Q: A helical glutamine near the end of the target, a recombinase from Mycobacteroides, touches both chains of an antibody Fv. How do swaps in that antibody affect the fit?
Target: MTTVTYTRAAQSSSKEIAGQQALCRDLCQRRGWEIATEYVDNGYGAFAHRPAFEAMVKAIESGQIQRVVIDAAYRISRSLADMNVFLDLTETHGVEVAIAQQALNAR
Starting antibody: VH: DVKLQESGGGSVKLGGSLKLSCVVSGFTFSSYTMSWVRQTPEKRLELVAVITSDGDSTYYPDNVKGRFTISRDNAENTLYLQMSSLKSEDTALYYCARIKEFGWVLDYWGQGTSVTVSS VL: DIQLTQSPASLAVSLGQRATISCRASQSKNELAHFFLHWYQHKPGQPPKLLIKYVISLASGVPARFSGSGSGTDFTLNIHPVEEEDTATYYCQHGFNPRITFGGGTKLEIK

Co-folded model of the target and the binder:
Amino acid sequence: MTTVTYTRAAQSSSKEIAGQQALCRDLCQRRGWEIATEYVDNGYGAFAHRPAFEAMVKAIESGQIQRVVIDAAYRISRSLADMNVFLDLTETHGVEVAIAQQALNAR
Amino acid sequence: DVKLQESGGGSVKLGGSLKLSCVVSGFTFSSYTMSWVRQTPEKRLELVAVITSDGDSTYYPDNVKGRFTISRDNAENTLYLQMSSLKSEDTALYYCARIKEFGWVLDYWGQGTSVTVSS
Amino acid sequence: DIQLTQSPASLAVSLGQRATISCRASQSKNELAHFFLHWYQHKPGQPPKLLIKYVISLASGVPARFSGSGSGTDFTLNIHPVEEEDTATYYCQHGFNPRITFGGGTKLEIK
Repeated sequence: MTTVTYTRAAQSSSKEIAGQQALCRDLCQRRGWEIATEYVDNGYGAFAHRPAFEAMVKAIESGQIQRVVIDAAYRISRSLADMNVFLDLTETHGVEVAIAQQALNAR
Repeated sequence: DVKLQESGGGSVKLGGSLKLSCVVSGFTFSSYTMSWVRQTPEKRLELVAVITSDGDSTYYPDNVKGRFTISRDNAENTLYLQMSSLKSEDTALYYCARIKEFGWVLDYWGQGTSVTVSS
Repeated sequence: DIQLTQSPASLAVSLGQRATISCRASQSKNELAHFFLHWYQHKPGQPPKLLIKYVISLASGVPARFSGSGSGTDFTLNIHPVEEEDTATYYCQHGFNPRITFGGGTKLEIK
């Protein structure tokens, strides 16, 4: 299964992106998921045109992606309607969405 | 067709033990987080236990922690709940349910198996 | 912890009319609590069935007469028009790792 990550910082910040990537990579490592592509939108707000997000959507539509990993849901959108549009797309194409901050971490 | 079938319910005395099973089919069991949820006689739904797809992480609410153990056998497509030190408040209809971790939604449920704890 | 309060506890609605079931979440620091609210239908003798996920998204195979909405901490399940087969108990549920919380349930009857 092809797994990708998506990270986004509204203000350009290598530190924020690295922090998000670390959470996503840790979840993938614990689950045995190999990351094929890390999509990054550094310096793009939730309502901006986001080049990496748009590229990821196109890859989903073409059947190239089976799993998307994010650190928190709002990386995709802060809007209920927009989030459901994205989730409908992922369901239509059989794409799993995983949230690193929502994964079970019980000991 | 996704199917979840619980078994192993019955009557048991206070302080007793019981092991529930849930056999699944119609999906890749080893890819899904699973749960047990119970319905009390008052018709309330309560989470009982959660286990990750690989079995490495579990979660229990305080009222069952230390008394119940969730486990899975991915080769046999079977989820288990070992219950010990049973109390009257554990009387319920026990459901096996599949979790979609995005939002922690329970997208498929079994028919349930009844557990009665009596003095 | 999020607590969910459903109202009413029971509801009788005439065939073809609208049923409205409310779920109120306690205040929470986590904005994700408002998105991860789901609705289930439970008919006696059948498994519980997912109706609506993520506040508004209909589960596969669920008729369009079911709809969900939410604003702030207040969420609503609407059934319009109500059919005889809708006689069931309805539950809201919130999920935020590791907690899964259910509302107390609302029993719908067709009068």

A: Every structure here is computed, and each effect comes from comparing predicted interfaces rather than from measurement. That glutamine is target Gln102. Antibody residues are marked HC (heavy chain) or LC (light chain), numbered sequentially along each; unmarked residues are the target's. The baseline is the best design so far.

Q: What happens to predicted affinity with HC p.Phe102Tyr, LC p.Glu31Lys and LC p.Asn97Asp?

A: It falls. HC Tyr102 keeps the hydrophobic contacts with Leu87, Val97 and Ile99, and LC 31 has no steady partner either way. LC Asp97 gives up packing on Gln102 and Leu104 and a hydrogen bond to the Ala103 backbone, a plausible cost.

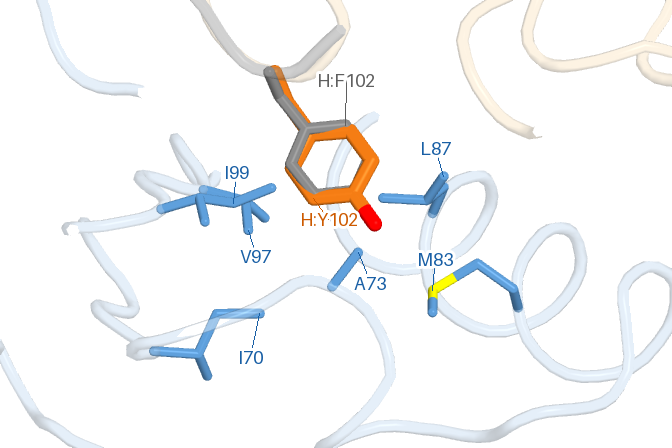
HC p.Phe102Tyr beside Leu87, Val97 and Ile99, with the old side chain gray, the new orange and the target blue. These views use one predicted model apiece and draw its polar contacts as dashes; the discussion ignores those that don't recur across predictions.

Q: Which direction does modelled binding move with LC p.Phe35Tyr, p.Phe36Pro and p.Ile56Phe?

A: Steeply downward. The original residues cover a largely hydrophobic surface, including Leu80, Met83, Leu87 and Ile99. The mutant has no reliable placement, so its contacts cannot identify a culprit.

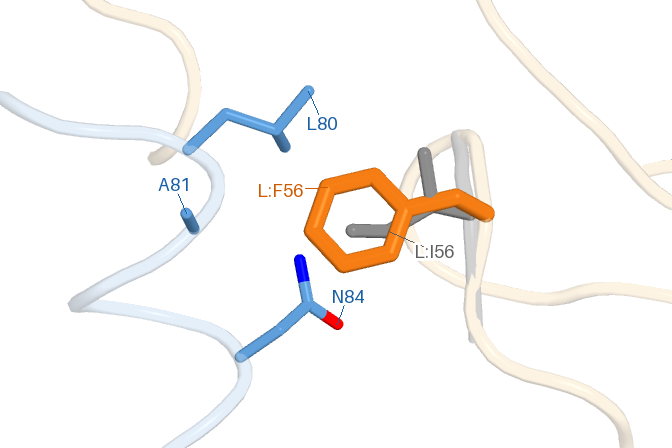
LC p.Ile56Phe, overlaid on the earlier pose, near Leu80 and Asn84.

Q: How would you categorise the prediction for HC p.Tyr59Phe, HC p.Phe102Gln and LC p.Tyr54Gly?

A: Strongly affinity-reducing, again without a dependable pose. HC 59 only grazes Leu104 in the baseline, but the other swaps remove two rings from Leu87, probably weakening the hydrophobic packing.

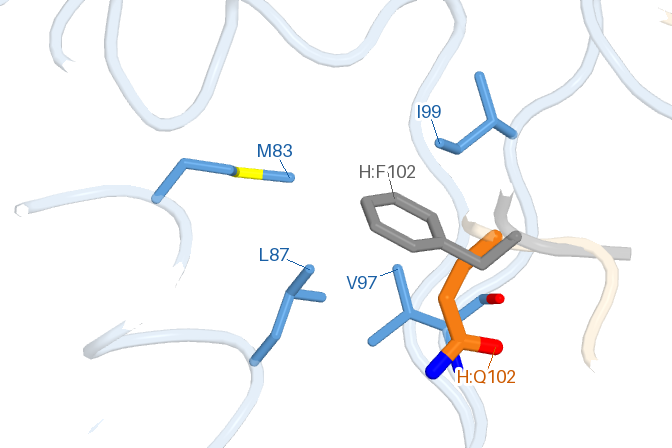
HC p.Phe102Gln near Leu87, Val97 and Ile99.

Q: Do HC p.Trp104Tyr, LC p.Ser57Lys and LC p.Pro98Gly leave predicted binding unchanged?

A: No, it goes up, and this mutant becomes the baseline. HC Tyr104, in CDR-H3, keeps the hydrogen bond to the Gln102 backbone and adds one to the Leu104 backbone. LC Lys57 turns a glancing contact with Asp88 into a salt bridge, while LC 98 stays peripheral. Either polar gain could contribute.

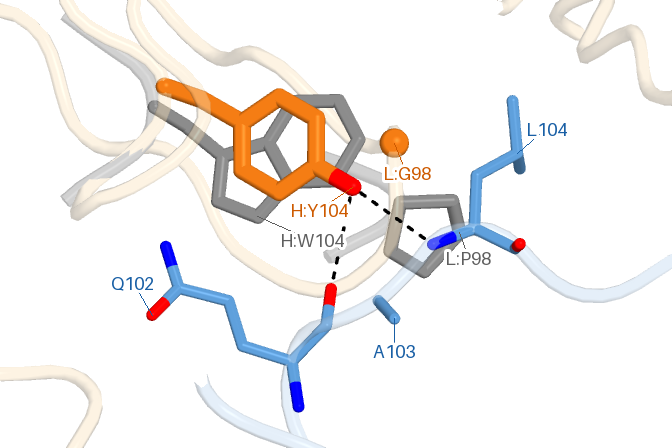
HC p.Trp104Tyr and LC p.Pro98Gly beside Gln102, Ala103 and Leu104.

Q: Are HC p.Tyr104Ile, LC p.Phe36Met and LC p.Asn97Tyr a predicted improvement?

A: No, a large regression. HC Ile104 has no side-chain donor for those backbone bonds. LC Met36 loses Ala73 and Ile99, and LC Tyr97 trades a backbone bond with Gln102 for packing on Gln101.

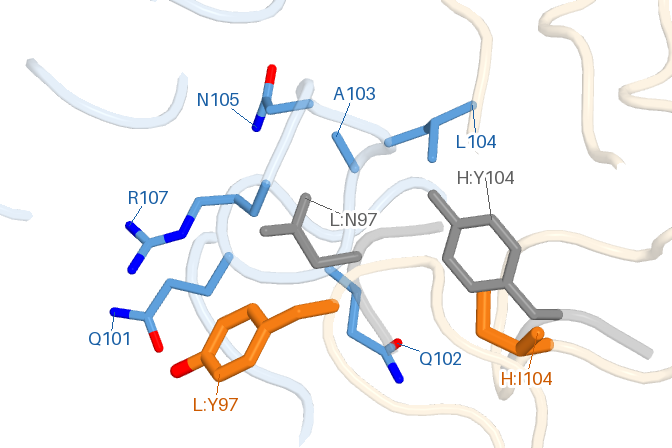
LC p.Asn97Tyr and HC p.Tyr104Ile around Gln101, Gln102 and Leu104.

Q: Is computed binding lower or higher after HC p.Thr52Ser, HC p.Tyr104Arg and LC p.Tyr54Leu?

A: Lower. HC Arg104 holds the Gln102 backbone but not that of Leu104. The smaller HC Ser52 and LC Leu54 slacken on Leu104 and Leu87 respectively, and Glu91 switches its salt bridge from HC Lys100 to LC Lys57.

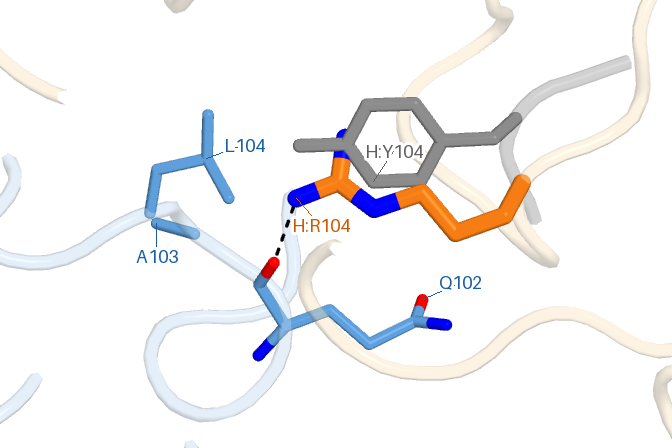
HC p.Tyr104Arg beside Gln102 and Leu104.

Q: What do HC p.Ser57Asn, LC p.Glu31Asp and LC p.Asn97Gln do to expected affinity?

A: It rises, giving a new baseline. Each adds a hydrogen bond: HC Asn57 to Asn105, LC Asp31 to the Tyr74 backbone, and LC Gln97 to the Gln101 backbone. The longer amide at LC 97, in CDR-L3, also packs against Gln102 and may suit this polar stretch, though the credit cannot be divided.

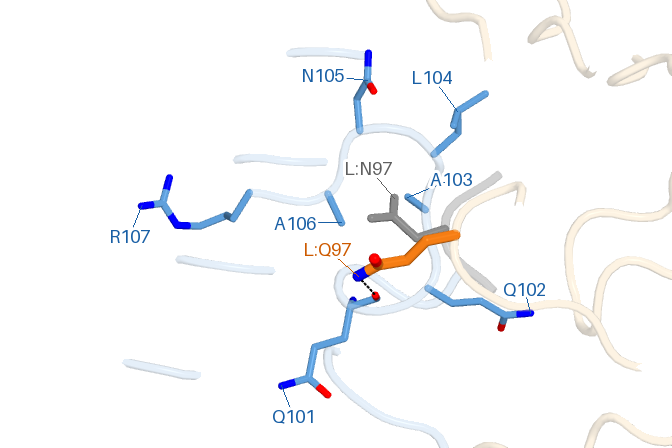
LC p.Asn97Gln beside Gln101 and Gln102.

Q: Which way does the binding prediction go with HC p.Thr58Tyr, LC p.Gly95Leu and LC p.Gly98Ala?

A: Downward. HC 58 stays marginal. LC Leu95 and LC Ala98 gain packing on Gln102 and Leu104 respectively, but LC Gln97 loses its bonds to Gln101 and Gln102. Replacing flexible glycines may distort CDR-L3.

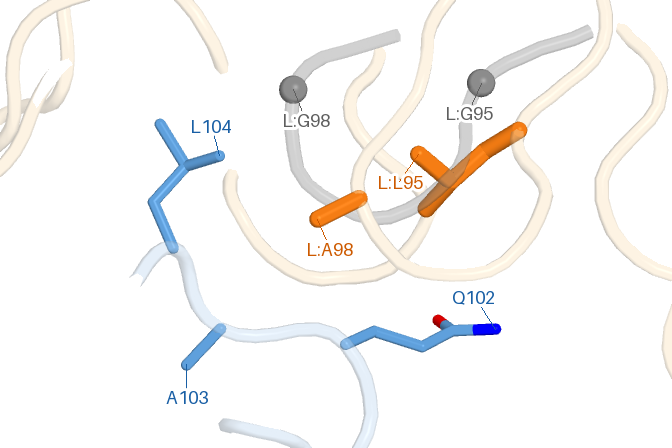
LC p.Gly98Ala and p.Gly95Leu near Gln102 and Leu104.

Q: What is the predicted category for HC p.Thr58Tyr, LC p.Asp31Leu and LC p.Phe36Gln?

A: Affinity-neutral, so the baseline stays. HC Tyr58 now reaches Arg107 and pairs backbones with Ala106, and LC Gln36 adds a hydrogen bond to Gln102. LC Leu31 lets go of Tyr74, perhaps cancelling those gains.

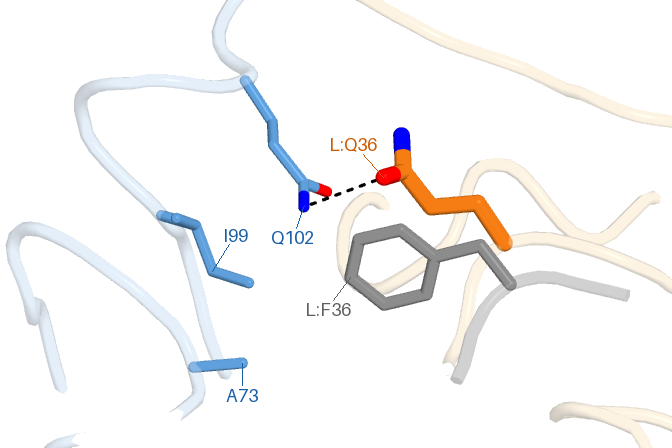
LC p.Phe36Gln near Ala73, Ile99 and Gln102.

Q: Does modelled binding stay put with HC p.Thr52Ser, HC p.Tyr104Leu and LC p.Phe35Glu?

A: No, it drops sharply. HC Ser52 loosens on Leu104, and HC Leu104 has no lasting contact. LC Glu35 replaces a ring lying on Ala73, Leu80 and Met83 with a charge, probably a poor match for that nonpolar patch.

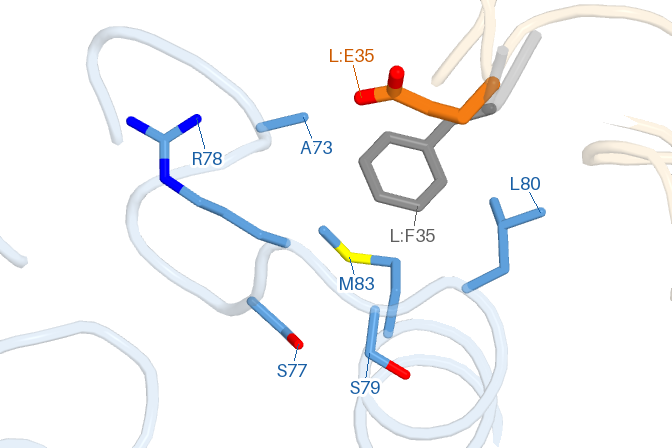
LC p.Phe35Glu near Ala73, Leu80 and Met83.

Q: Do HC p.Tyr59Ala, HC p.Tyr104Asn and LC p.Ile56Glu improve predicted binding?

A: No, it regresses. HC 59 remains marginal, and LC Glu56 keeps Leu80 while hydrogen-bonding to Asn84. HC Asn104 bonds to Gln102 but loses tyrosine's packing and backbone bonds, suggesting that polarity without reach is insufficient.

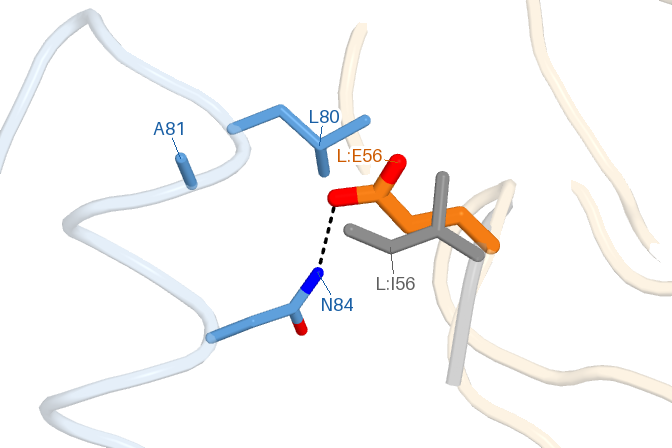
LC p.Ile56Glu beside Leu80 and Asn84.

Q: Is expected binding lower or higher after LC p.Leu32Pro, p.Ile56Thr and p.Phe96Val?

A: Essentially the same, and the baseline stands. LC Pro32 loses only a faint touch on Ala73. LC Thr56 exchanges packing on Leu80 and Asn84 for a hydrogen bond to Asn84, while LC Val96 settles against Gln102.

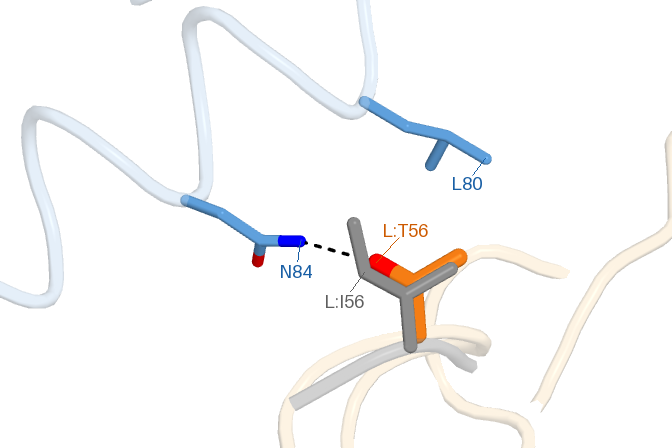
LC p.Ile56Thr beside Leu80 and Asn84.

Q: What happens to computed affinity with HC p.Gly103Leu, LC p.His34Phe and LC p.Phe96Trp?

A: It rises greatly, and the mutant becomes the baseline. HC Leu103 supplies a hydrophobic side chain against Leu87, where glycine offers none. HC Phe102 leaves Leu87 and Val97 and now lies against Leu27, Trp33, Ala98 and Ile99. The broader LC Trp96 covers Gln101 and Gln102, which phenylalanine only skims, while LC Phe34 has no steady partner. Fuller packing probably helps, but no swap is isolated.

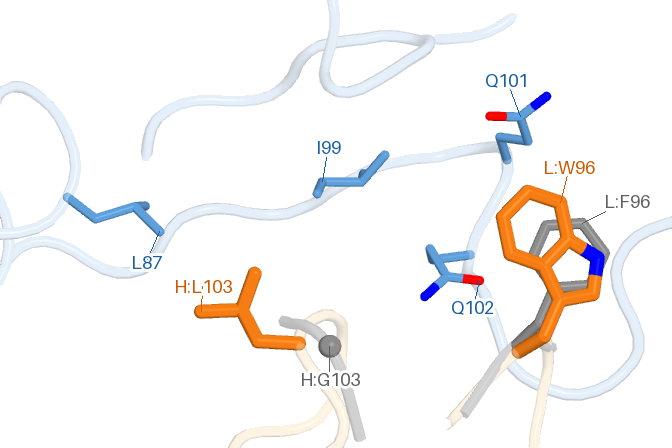
LC p.Phe96Trp and HC p.Gly103Leu with Leu87, Gln101 and Gln102.

Q: Where does predicted binding head with LC p.Phe35Leu, p.Tyr54Leu and p.Gly98Thr?

A: Downward. LC Leu35 keeps Met83 but loses Leu80 and Leu87, and LC Leu54 keeps Leu87 but loses Asn84. LC Thr98 gains packing on Leu104. Leucine seems too small to replace these rings across the helix.

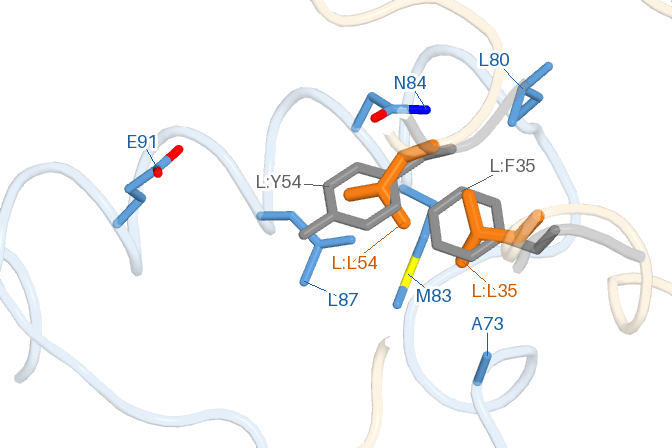
LC p.Phe35Leu and p.Tyr54Leu against Leu80, Met83, Asn84 and Leu87.

Q: How do the predictions classify HC p.Tyr59Phe, LC p.Asn30Phe and LC p.Leu32Ile?

A: Affinity-neutral, leaving the baseline in place. HC Phe59 still rests on Leu104, so the hydroxyl looks dispensable. LC 30 goes from brushing Gln101 to no steady contact, and LC Ile32 keeps Tyr74 while releasing Ala73 and Arg78.

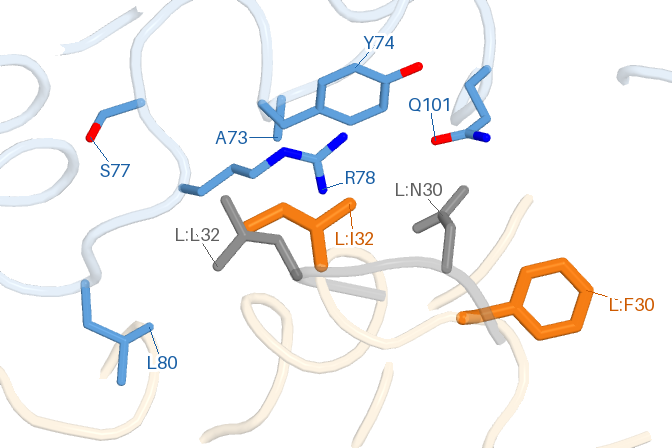
LC p.Leu32Ile and p.Asn30Phe near Tyr74, Arg78 and Gln101.

Q: Is modelled binding unchanged by HC p.Tyr59Trp, HC p.Phe102Asn and LC p.Gln97Arg?

A: No, it goes down markedly. HC Trp59 keeps Leu104, and LC Arg97 still bonds to Gln101 and Gln102. HC Asn102 gains a bond to the Ile99 backbone but loses Leu27, Trp33 and Ala103. A small amide probably fills this hydrophobic pocket poorly.

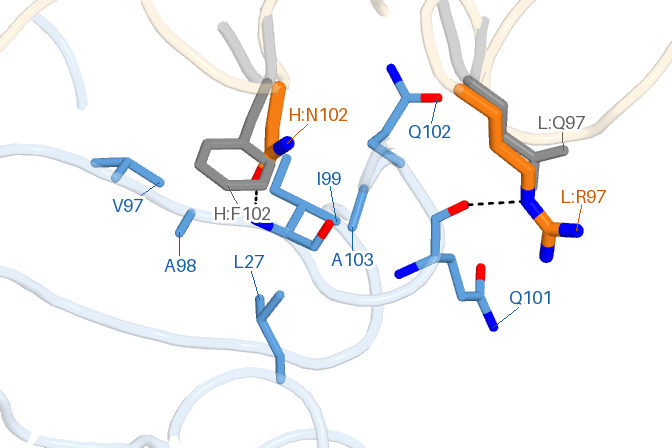
HC p.Phe102Asn and LC p.Gln97Arg near Leu27, Ile99, Gln101 and Gln102.

Q: Are HC p.Asn57Phe, LC p.Lys53Tyr and LC p.Gln97Asp expected to improve binding?

A: No, they bring a large regression, and the pose shifts. HC Phe57 gains packing on Leu104, Asn105 and Arg107, but framework residue LC 53 trades its Glu91 salt bridge for a hydrogen bond and packing. LC Asp97 loses the bonds to Gln101 and Gln102; unlike an amide, a carboxylate cannot donate to a backbone carbonyl.

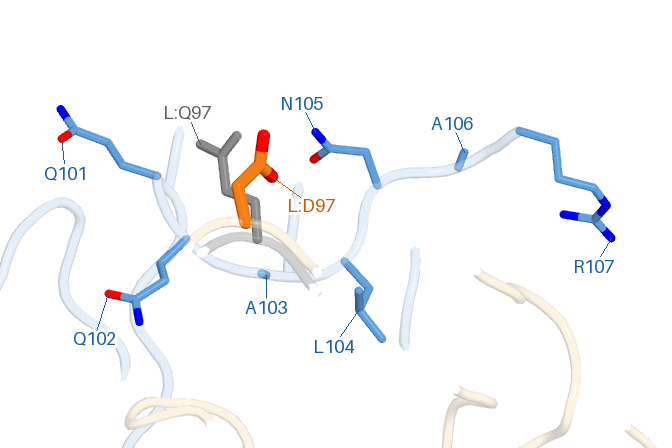
LC p.Gln97Asp near Gln101 and Gln102.

Q: Which design comes out best overall?

A: The one carrying HC Asn57, Leu103 and Tyr104 with LC Asp31, Phe34, Lys57, Trp96, Gln97 and Gly98. It is predicted to bind far better than the start, with a confidently modelled interface.
Final antibody: VH: DVKLQESGGGSVKLGGSLKLSCVVSGFTFSSYTMSWVRQTPEKRLELVAVITSDGDNTYYPDNVKGRFTISRDNAENTLYLQMSSLKSEDTALYYCARIKEFLYVLDYWGQGTSVTVSS VL: DIQLTQSPASLAVSLGQRATISCRASQSKNDLAFFFLHWYQHKPGQPPKLLIKYVIKLASGVPARFSGSGSGTDFTLNIHPVEEEDTATYYCQHGWQGRITFGGGTKLEIK

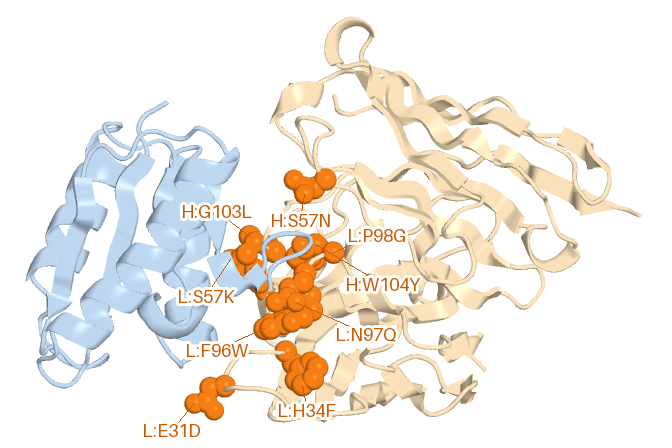
The final complex, with the target pale blue, the antibody pale orange and the changed side chains as orange spheres.

Q: What does this target want from a binder?

A: The predictions favor broad hydrophobic cover: phenylalanine at HC 102 by Leu27, Trp33 and Ile99, and aromatic LC 35 and LC 54 with HC Leu103 along the helix from Leu80 to Leu87. Around Gln101 and Gln102, they favor side chains that both pack and hydrogen-bond, namely HC Tyr104 and LC Gln97, with LC Trp96 alongside. Opposite charges complete the site: HC Lys100 and LC Lys53 for Glu91, LC Lys57 for Asp88, HC Glu101 for Arg31, and LC Asp31 for Arg78.

Because the swaps come in groups, each preference is an inference. The predictions argue against polar residues at HC 102, charge or a smaller side chain at LC 35, aliphatic or short residues at HC 104, aspartate at LC 97, and replacing the CDR-L3 glycines.